# Sequence variants of a minibinder against a Striga GRF-type domain-containing protein

The target is a GRF-type domain-containing protein from Striga, and the binder is a 71-residue minibinder.

Target sequence: MSESSHSTGFLECWCRKRAVIRTSWTADNPGKRFHSCLGYKNGGCNFFSWVDPPTSDRSQTIMPGLLKKMNALERAKENLKFENTKLEDKVEKLEEKIEKLQKKVEKL

Starting binder sequence: DKKKRAKKLLGLAKQLLGQLKQQRQRNQQEMQQADDDADADEQQQQIQAQQQQMQQQVARIQALLARIADV

All structures and effects described here are computed, not measured; they are what a structure prediction model leads one to expect and may not reflect real binding.

## 1. Edits at Asp41 and Gln51

The first variant makes two edits in the binder's second helix: phenylalanine in place of Asp41 and phenylalanine in place of Gln51. In the starting design, Asp41 forms a salt bridge with the target's Lys69 and lies against its Leu73. Gln51 hydrogen-bonds to the backbone of the target's Leu80 and touches Leu80 and Leu87.

The calculation disfavors the pair, and the starting design remains the best design so far. Phe41 finds contacts with the target's Lys69, Met70 and Leu73, but Phe51 is left with only a marginal contact at Asp28, and the whole binder is placed differently. A likely factor is that phenylalanine cannot replace the hydrogen bond of Gln51.

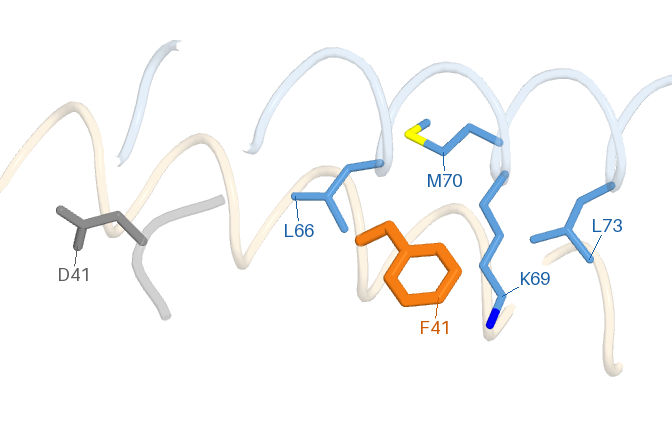
Phenylalanine in place of Asp41, near target residues Leu66, Lys69, Met70 and Leu73; the old side chain is gray, the new one orange and the target's residues blue. These views use one predicted model apiece and draw its polar contacts as dashes; the text follows the consensus of the predictions, so the two can differ.

## 2. Edits at Ala13, Lys14, Ile68 and Ala69

Two edits fall in the first helix, glutamine in place of Ala13 and arginine in place of Lys14, and two near the end of the second, leucine in place of Ile68 and glycine in place of Ala69. Ala13 only grazes the target's Ile98, while Lys14 lies against Ile98 and hydrogen-bonds to Gln102. Ile68 covers the target's Leu101, and Ala69 sits at the margin of Leu101 and Lys104.

Together these edits are expected to hurt, so the starting design is kept. Gln13 touches the target's Leu94 and Ile98, and Arg14 preserves both contacts of the lysine. Leu68 and Gly69, however, no longer hold the target steadily, in a binder that is again placed differently. The lost apolar contact with Leu101 may contribute.

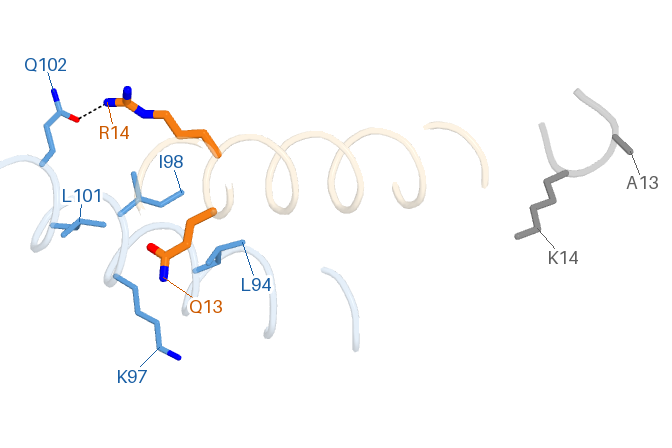
Arginine in place of Lys14 and glutamine in place of Ala13, with target residues Leu94, Lys97, Ile98, Leu101 and Gln102.

## 3. Edits at Arg24, Met31, Gln51 and Leu65

This variant carries methionine in place of Arg24, glutamate in place of Met31, methionine in place of Gln51 and phenylalanine in place of Leu65. On the first helix, Arg24 hydrogen-bonds to the target's Asn84 through both side chain and backbone and lies along Leu87 and Glu88; Met31 covers Leu80, Lys81 and Asn84. On the second, Gln51 bonds to the backbone of Leu80, and Leu65 nests among Lys97, Ile98 and Leu101.

The combination is predicted to be harmful and is not carried forward. Met24 gains the target's Val91 but loses Asn84, Met51 shifts to Glu83 and Asn84, and Phe65 adds Leu94. The binder's Asn27 also loses its hydrogen bond to Asn84. Fewer polar links around Asn84 may outweigh the added apolar contact.

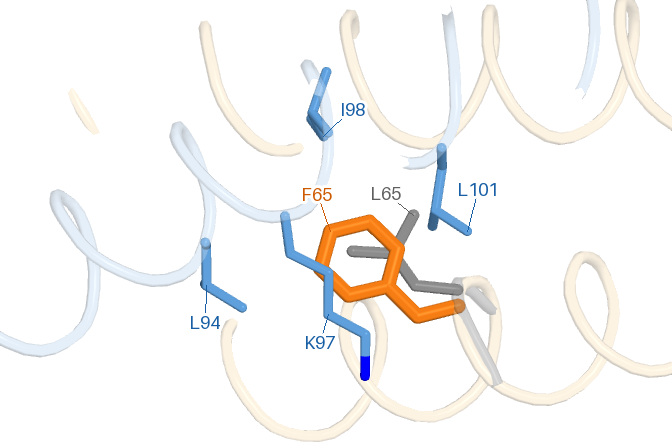
Phenylalanine in place of Leu65, beside target residues Leu94, Lys97, Ile98 and Leu101.

## 4. Edits at Lys7, Leu17, Arg24 and Val58

Here the first helix receives glutamate in place of Lys7, phenylalanine in place of Leu17 and leucine in place of Arg24, and the second helix isoleucine in place of Val58. Lys7 rests on the target's Val105. Leu17 is surrounded by Val91, Leu94, Glu95 and Ile98, Arg24 has the Asn84 bonds described above, and Val58 makes only light contact with Leu87, Lys90 and Leu94.

This set is expected to help, and it becomes the best design so far. Phe17 keeps all four of leucine's neighbors, Leu24 lies on the target's Glu88 and Val91, and Ile58 settles on Lys90 and Leu94. Asn27 and Lys21 lose contacts, so the gain is not uniform. Larger apolar side chains at 17 and 58 probably suit this greasy stretch of the target, though no edit is tested alone.

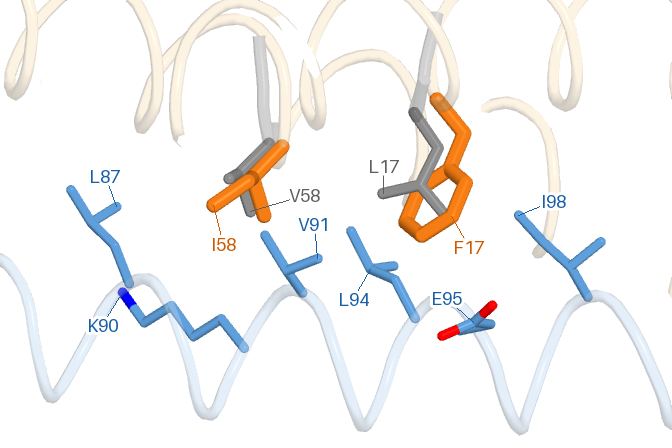
Phenylalanine in place of Leu17 and isoleucine in place of Val58, with target residues Leu87, Lys90, Val91, Leu94, Glu95 and Ile98.

## 5. Edits at Lys3, Phe17, Gln48 and Leu65

The next edits are glutamine in place of Lys3, leucine in place of Phe17, proline in place of Gln48 and phenylalanine in place of Leu65. Lys3, near the start of the first helix, bonds to the backbone of the target's Leu108. Phe17 has the four neighbors just listed, Gln48 lies on Leu80 from the second helix, and Leu65 touches Lys97, Ile98 and Leu101.

Disfavored by the calculation, the variant is set aside. Gln3 bonds instead to the backbone of the target's Val105, Leu17 loses Val91, Pro48 still touches Leu80, and Phe65 again adds Leu94. Because proline fits poorly inside a helix, Pro48 is a plausible source of the harm, but the smaller residue at 17 may share it.

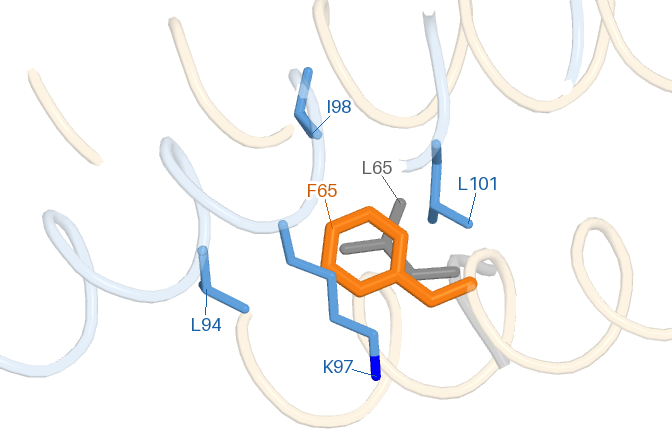
Phenylalanine in place of Leu65, facing target residues Leu94, Lys97, Ile98 and Leu101.

## 6. Edits at Glu7, Leu10, Lys14 and Leu65

Valine in place of Glu7, tryptophan in place of Leu10 and leucine in place of Lys14 alter the first helix, and isoleucine in place of Leu65 the second. Glu7 scarcely meets the target's Val105, whereas Leu10 lies on Gln102 and Val105. Lys14 pairs an Ile98 contact with a hydrogen bond to Gln102, and Leu65 retains its three neighbors.

The four edits are predicted to be harmful, leaving the best design unchanged. Trp10 reaches more of the target, adding Ile98 and Leu101, yet Leu14 loses the bond to Gln102 and Ile65 keeps only Leu101. The wider contact of tryptophan evidently does not offset the rest; loss of the polar link at 14 is one possible reason.

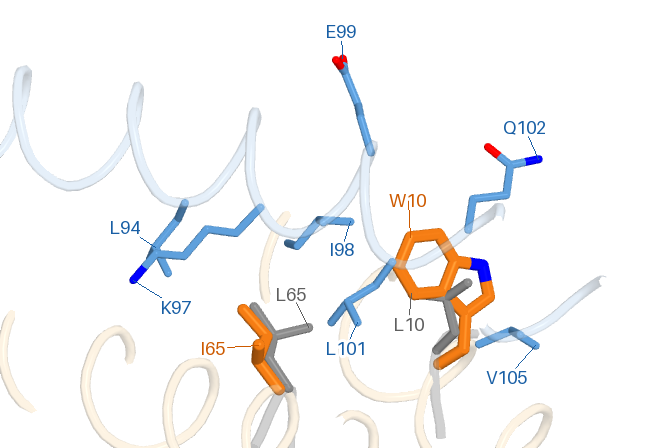
Tryptophan in place of Leu10 and isoleucine in place of Leu65, with target residues Leu94, Lys97, Ile98, Glu99, Leu101, Gln102 and Val105.

## 7. Edits at Phe17, Leu24, Met31 and Leu65

This variant places glutamine at Phe17, alanine at Leu24, phenylalanine at Met31 and asparagine at Leu65. The first three line the first helix: Phe17 among the target's Val91, Leu94, Glu95 and Ile98, Leu24 on Glu88 and Val91, and Met31 on Leu80, Lys81 and Asn84. Leu65 covers Lys97, Ile98 and Leu101 from the second helix.

A large loss is expected, and the edits are dropped. The model no longer places the binder with confidence, so the new contacts cannot be read. Polar side chains at 17 and 65, where the target is largely apolar, are a likely cause.

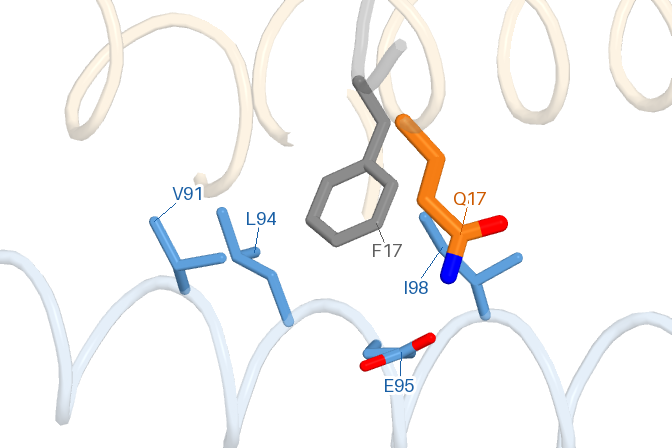
Glutamine in place of Phe17, shown against target residues Val91, Leu94, Glu95 and Ile98.

## 8. Edits at Gln28 and Ile68

Only two edits are made: lysine in place of Gln28 on the first helix and valine in place of Ile68 on the second. Gln28 hydrogen-bonds to the target's Glu88, and Ile68 rests on Leu101.

The change is favored by the calculation and gives a new best design so far. Lys28 forms a salt bridge with the target's Glu88, while Val68 keeps the contact with Leu101. Nearby, Asn27 and Gln51 of the binder both hydrogen-bond to Asn84. Opposite charges at 28 and Glu88 offer a simple explanation, although the share due to Val68 is unknown.

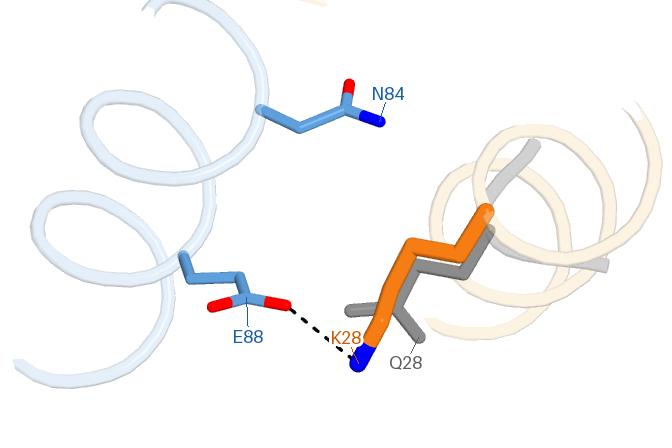
Lysine in place of Gln28, near target residues Asn84 and Glu88.

## 9. Edits at Ala6 and Leu24

Both edits lie on the first helix: arginine in place of Ala6, which touches the target's Val105, and valine in place of Leu24, which covers Leu87 and Glu88.

The pair is predicted to be very harmful, and the best design so far stands. Arg6 moves to the target's Leu108, and Val24 barely reaches Glu88 and Val91. Lys28 also loses its salt bridge with Glu88. Valine is smaller than leucine and may leave this spot underfilled, but the effect of Arg6 cannot be separated.

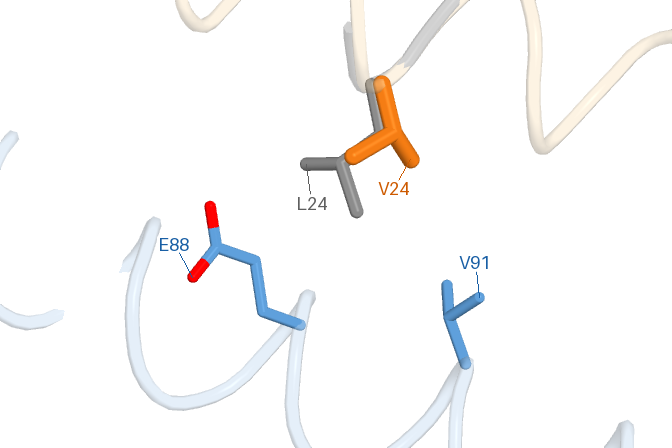
Valine in place of Leu24, with target residues Glu88 and Val91.

## 10. Edits at Leu10, Phe17, Leu24 and Gln55

Tyrosine in place of Leu10, valine in place of Phe17 and valine in place of Leu24 are combined with glutamate in place of Gln55 on the second helix. Leu10 touches the target's Leu101 and Gln102, Phe17 its usual four residues, and Leu24 Leu87 and Glu88. Gln55 lies on Leu87 and hydrogen-bonds to Lys90.

These edits are expected to hurt and go no further. Tyr10 trades Leu101 for Val105, Val17 loses Val91, and Val24 gives up Leu87. Glu55 gains a salt bridge with the target's Lys90 but stands close to the like charge of Glu83. The smaller side chains at 17 and 24 probably cover less apolar surface.

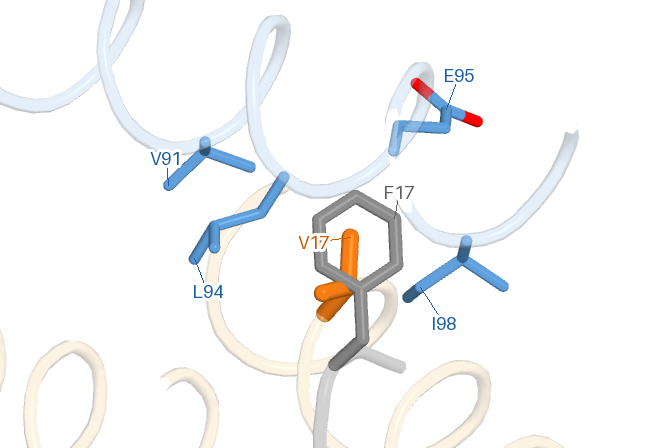
Valine in place of Phe17, among target residues Val91, Leu94, Glu95 and Ile98.

## 11. Edits at Met54, Gln55, Val68 and Ala69

All four edits sit on the second helix: valine in place of Met54, tyrosine in place of Gln55, tyrosine in place of Val68 and leucine in place of Ala69. Met54 and Gln55 both touch the target's Leu87, and Gln55 also bonds to Lys90. Val68 rests on Leu101, with Ala69 at its edge.

The calculation strongly disfavors this variant, which is discarded. Val54 keeps Leu87, Tyr55 bonds to the target's Glu83 and touches Leu87 and Lys90, and Leu69 gains Leu101, but Tyr68 has no lasting contact. Tyrosine may be too bulky at 68; the contacts alone do not explain so large a loss.

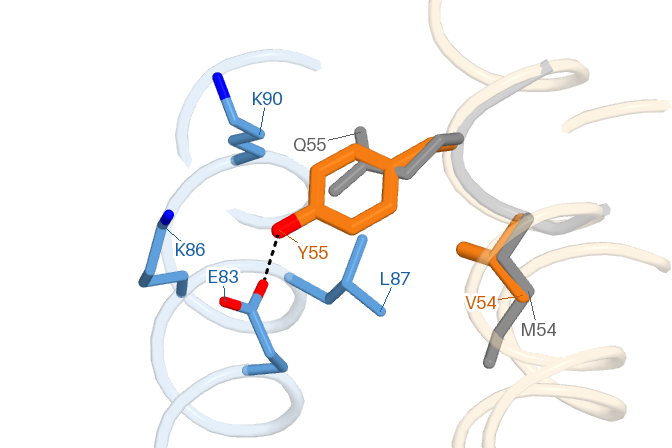
Tyrosine in place of Gln55 and valine in place of Met54, with target residues Glu83, Lys86, Leu87 and Lys90.

## 12. Edits at Asn27, Gln44, Ile58 and Ile61

The edits are aspartate in place of Asn27 on the first helix, and alanine in place of Gln44, methionine in place of Ile58 and glutamate in place of Ile61 on the second. Asn27 hydrogen-bonds to the target's Asn84. Gln44 bonds to the backbone of Leu73 and lies on Leu80, Ile58 covers Lys90 and Leu94, and Ile61 covers Leu94.

Severe harm is predicted, and nothing is carried forward. The binder's placement becomes too uncertain for contacts to be described. A charged glutamate where Ile61 met the apolar Leu94 is a reasonable suspect among the four.

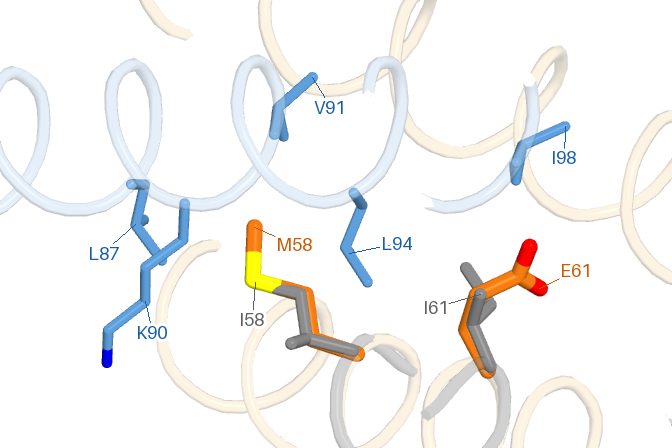
Methionine in place of Ile58 and glutamate in place of Ile61, with target residues Leu87, Lys90, Val91, Leu94 and Ile98.

## 13. Edits at Met31, Ala34, Asp41 and Ala66

Valine replaces Met31 at the end of the first helix, leucine replaces Ala34 in the loop, and glycine replaces Asp41 and aspartate Ala66 on the second helix. Met31 lies on the target's Leu80 and Lys81. Ala34 and Ala66 make no steady contact, and Asp41 by now only skims Lys69 and Leu73.

This combination is expected to help and becomes the best design so far. Val31 retains both of its neighbors, Leu34 touches the target's Lys77 and hydrogen-bonds to it through its own backbone, and Asp66 forms a salt bridge with Lys97. Little is lost at Gly41. The new contacts at 34 and 66, the latter between opposite charges, may account for the gain.

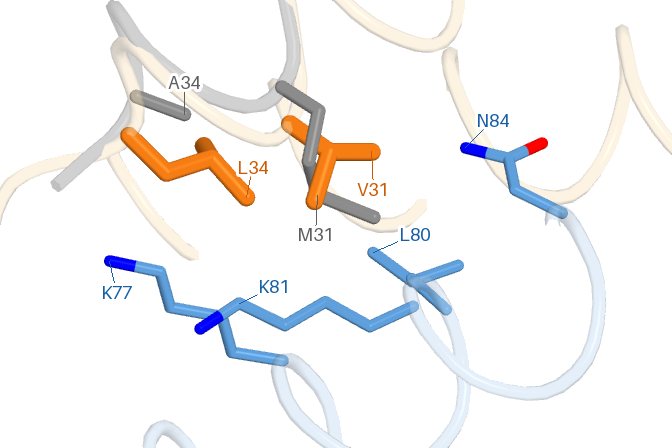
Valine in place of Met31 and leucine in place of Ala34, with target residues Lys77, Leu80, Lys81 and Asn84.

## 14. Edits at Lys3, Asn27, Met54 and Gln55

Asparagine in place of Lys3 and proline in place of Asn27 change the first helix; phenylalanine in place of Met54 and glutamate in place of Gln55 change the second. Lys3 bonds to the backbone of the target's Leu108, Asn27 to Asn84, and Gln55 to both Glu83 and Lys90. Met54 rests on Leu87.

The variant is predicted to be far worse, so the best design is retained. Asn3 keeps only its contact with Leu108, Pro27 bonds to Asn84 through its backbone, and Phe54 still covers Leu87. Glu55 pairs with the target's Lys90 but again faces Glu83. Proline within the first helix is a likely source of damage, though not an isolated one.

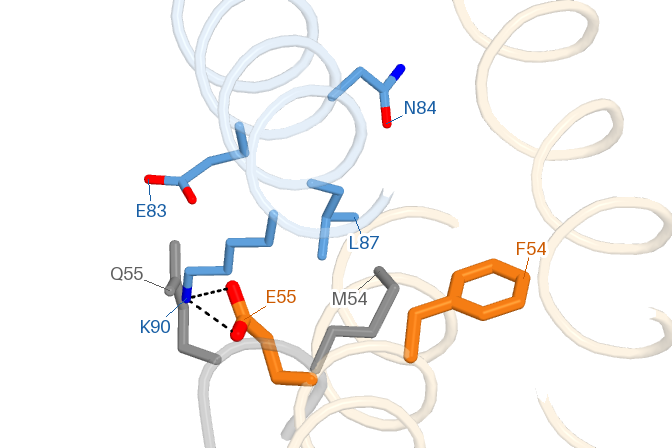
Glutamate in place of Gln55 and phenylalanine in place of Met54, near target residues Glu83, Asn84, Leu87 and Lys90.

## 15. Edits at Lys14, Leu20, Asn27 and Ile47

Three edits alter the first helix, threonine in place of Lys14, valine in place of Leu20 and tyrosine in place of Asn27, and one the second, tryptophan in place of Ile47. Lys14 touches the target's Ile98 and bonds to Gln102, Leu20 lies on Val91, Asn27 bonds to Asn84, and Ile47 rests on Leu80.

Strongly disfavored by the calculation, these edits are not kept. Thr14 and Val20 barely reach their former partners, Tyr27 touches Asn84 without the hydrogen bond, and Trp47 remains on Leu80. Shorter side chains at 14 and 20 probably weaken the first helix's hold.

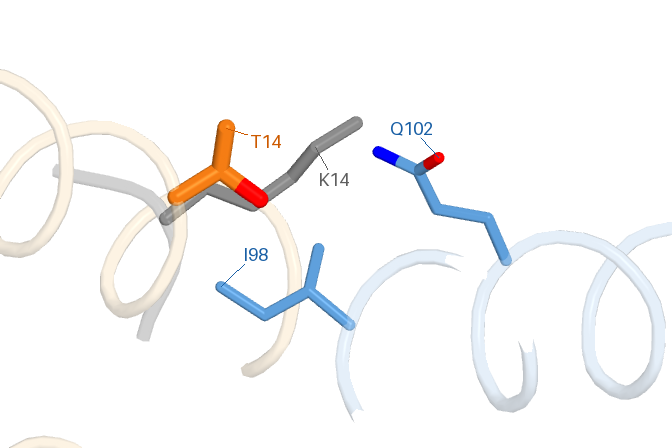
Threonine in place of Lys14, with target residues Ile98 and Gln102.

## 16. Edits at Lys3, Lys28, Gln55 and Ala69

This variant has glutamate in place of Lys3, leucine in place of Lys28, leucine in place of Gln55 and arginine in place of Ala69. Lys3 bonds to the backbone of the target's Leu108, Lys28 forms the salt bridge with Glu88, and Gln55 bonds to Glu83 and Lys90. Ala69 hydrogen-bonds to Lys104 through its backbone.

The set is predicted to be harmless, with no clear change either way, and the best design so far is kept. Glu3 stays on Leu108, Leu28 covers the target's Asn84 and Glu88, and Leu55 covers Leu87 and Lys90. Arg69 keeps its backbone bond despite the like charge of Lys97. Added apolar contact may roughly balance the lost polar links.

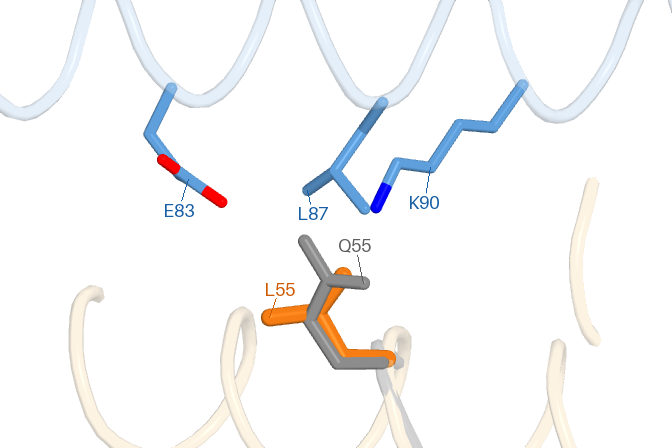
Leucine in place of Gln55, beside target residues Glu83, Leu87 and Lys90.

## 17. Edits at Phe17, Leu20, Leu24 and Ile58

Tyrosine in place of Phe17, tryptophan in place of Leu20 and glutamate in place of Leu24 fall on the first helix, and methionine in place of Ile58 on the second. Phe17 sits among the target's Val91, Leu94, Glu95 and Ile98, Leu20 on Val91, Leu24 on Leu87 and Glu88, and Ile58 on Lys90 and Leu94.

The edits are expected to hurt badly and are rejected. Tyr17 gains hydrogen bonds to the target's Glu95 and to the backbone of Val91, while Trp20 and Met58 keep their contacts. Glu24 loses Leu87 and lies near Glu88, so repulsion between like charges is a likely contributor.

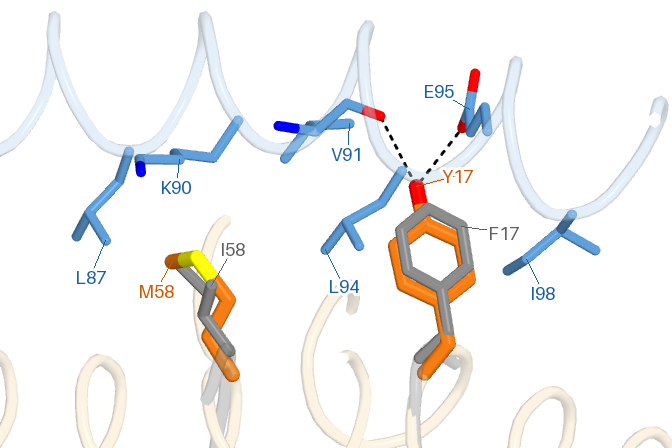
Tyrosine in place of Phe17 and methionine in place of Ile58, with target residues Leu87, Lys90, Val91, Leu94, Glu95 and Ile98.

## The overall best design

The overall best design is the one reached with the edits at Met31, Ala34, Asp41 and Ala66, built on the two earlier sets carried forward. It is predicted to be far better than the starting design.

Final binder sequence: DKKKRAEKLLGLAKQLFGQLKQQLQRNKQEVQQLDDDADAGEQQQQIQAQQQQMQQQIARIQALLDRVADV

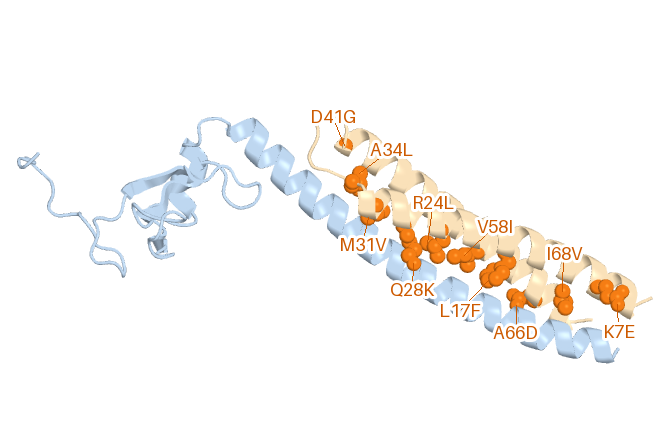
The whole final complex, with the target in pale blue, the binder in pale orange and the side chains that differ from the start as orange spheres.

## What this target wants from a binder

The predictions favor two binder helices lying along the target's long helices, with an apolar core and polar links around it. At the core, position 17 favors phenylalanine: leucine, valine, glutamine and tyrosine all appear in weaker variants. Position 24 favors leucine over methionine, valine, alanine or glutamate. Leucine is best kept at 65, where phenylalanine, isoleucine and asparagine all accompany losses, and isoleucine at 58 and 61. Valine serves at 68, against the target's Leu101.

Around this core, Lys14 is worth keeping for its link to the target's Gln102, as is Asn27 for Asn84. Gln51 is also best retained. Lysine at 28 suits Glu88, and aspartate at 66 suits Lys97, but such polar links are not all essential: leucine at 28 and 55 came within a variant predicted to be harmless.

The predictions advise against proline inside either helix, polar or charged residues against the apolar core, and glutamate near the target's Glu83 or Glu88. Extra contacts alone are a poor guide, as tryptophan at 10 shows. Since nearly every edit was tested in company, these preferences describe consistent patterns, not proven effects of single residues.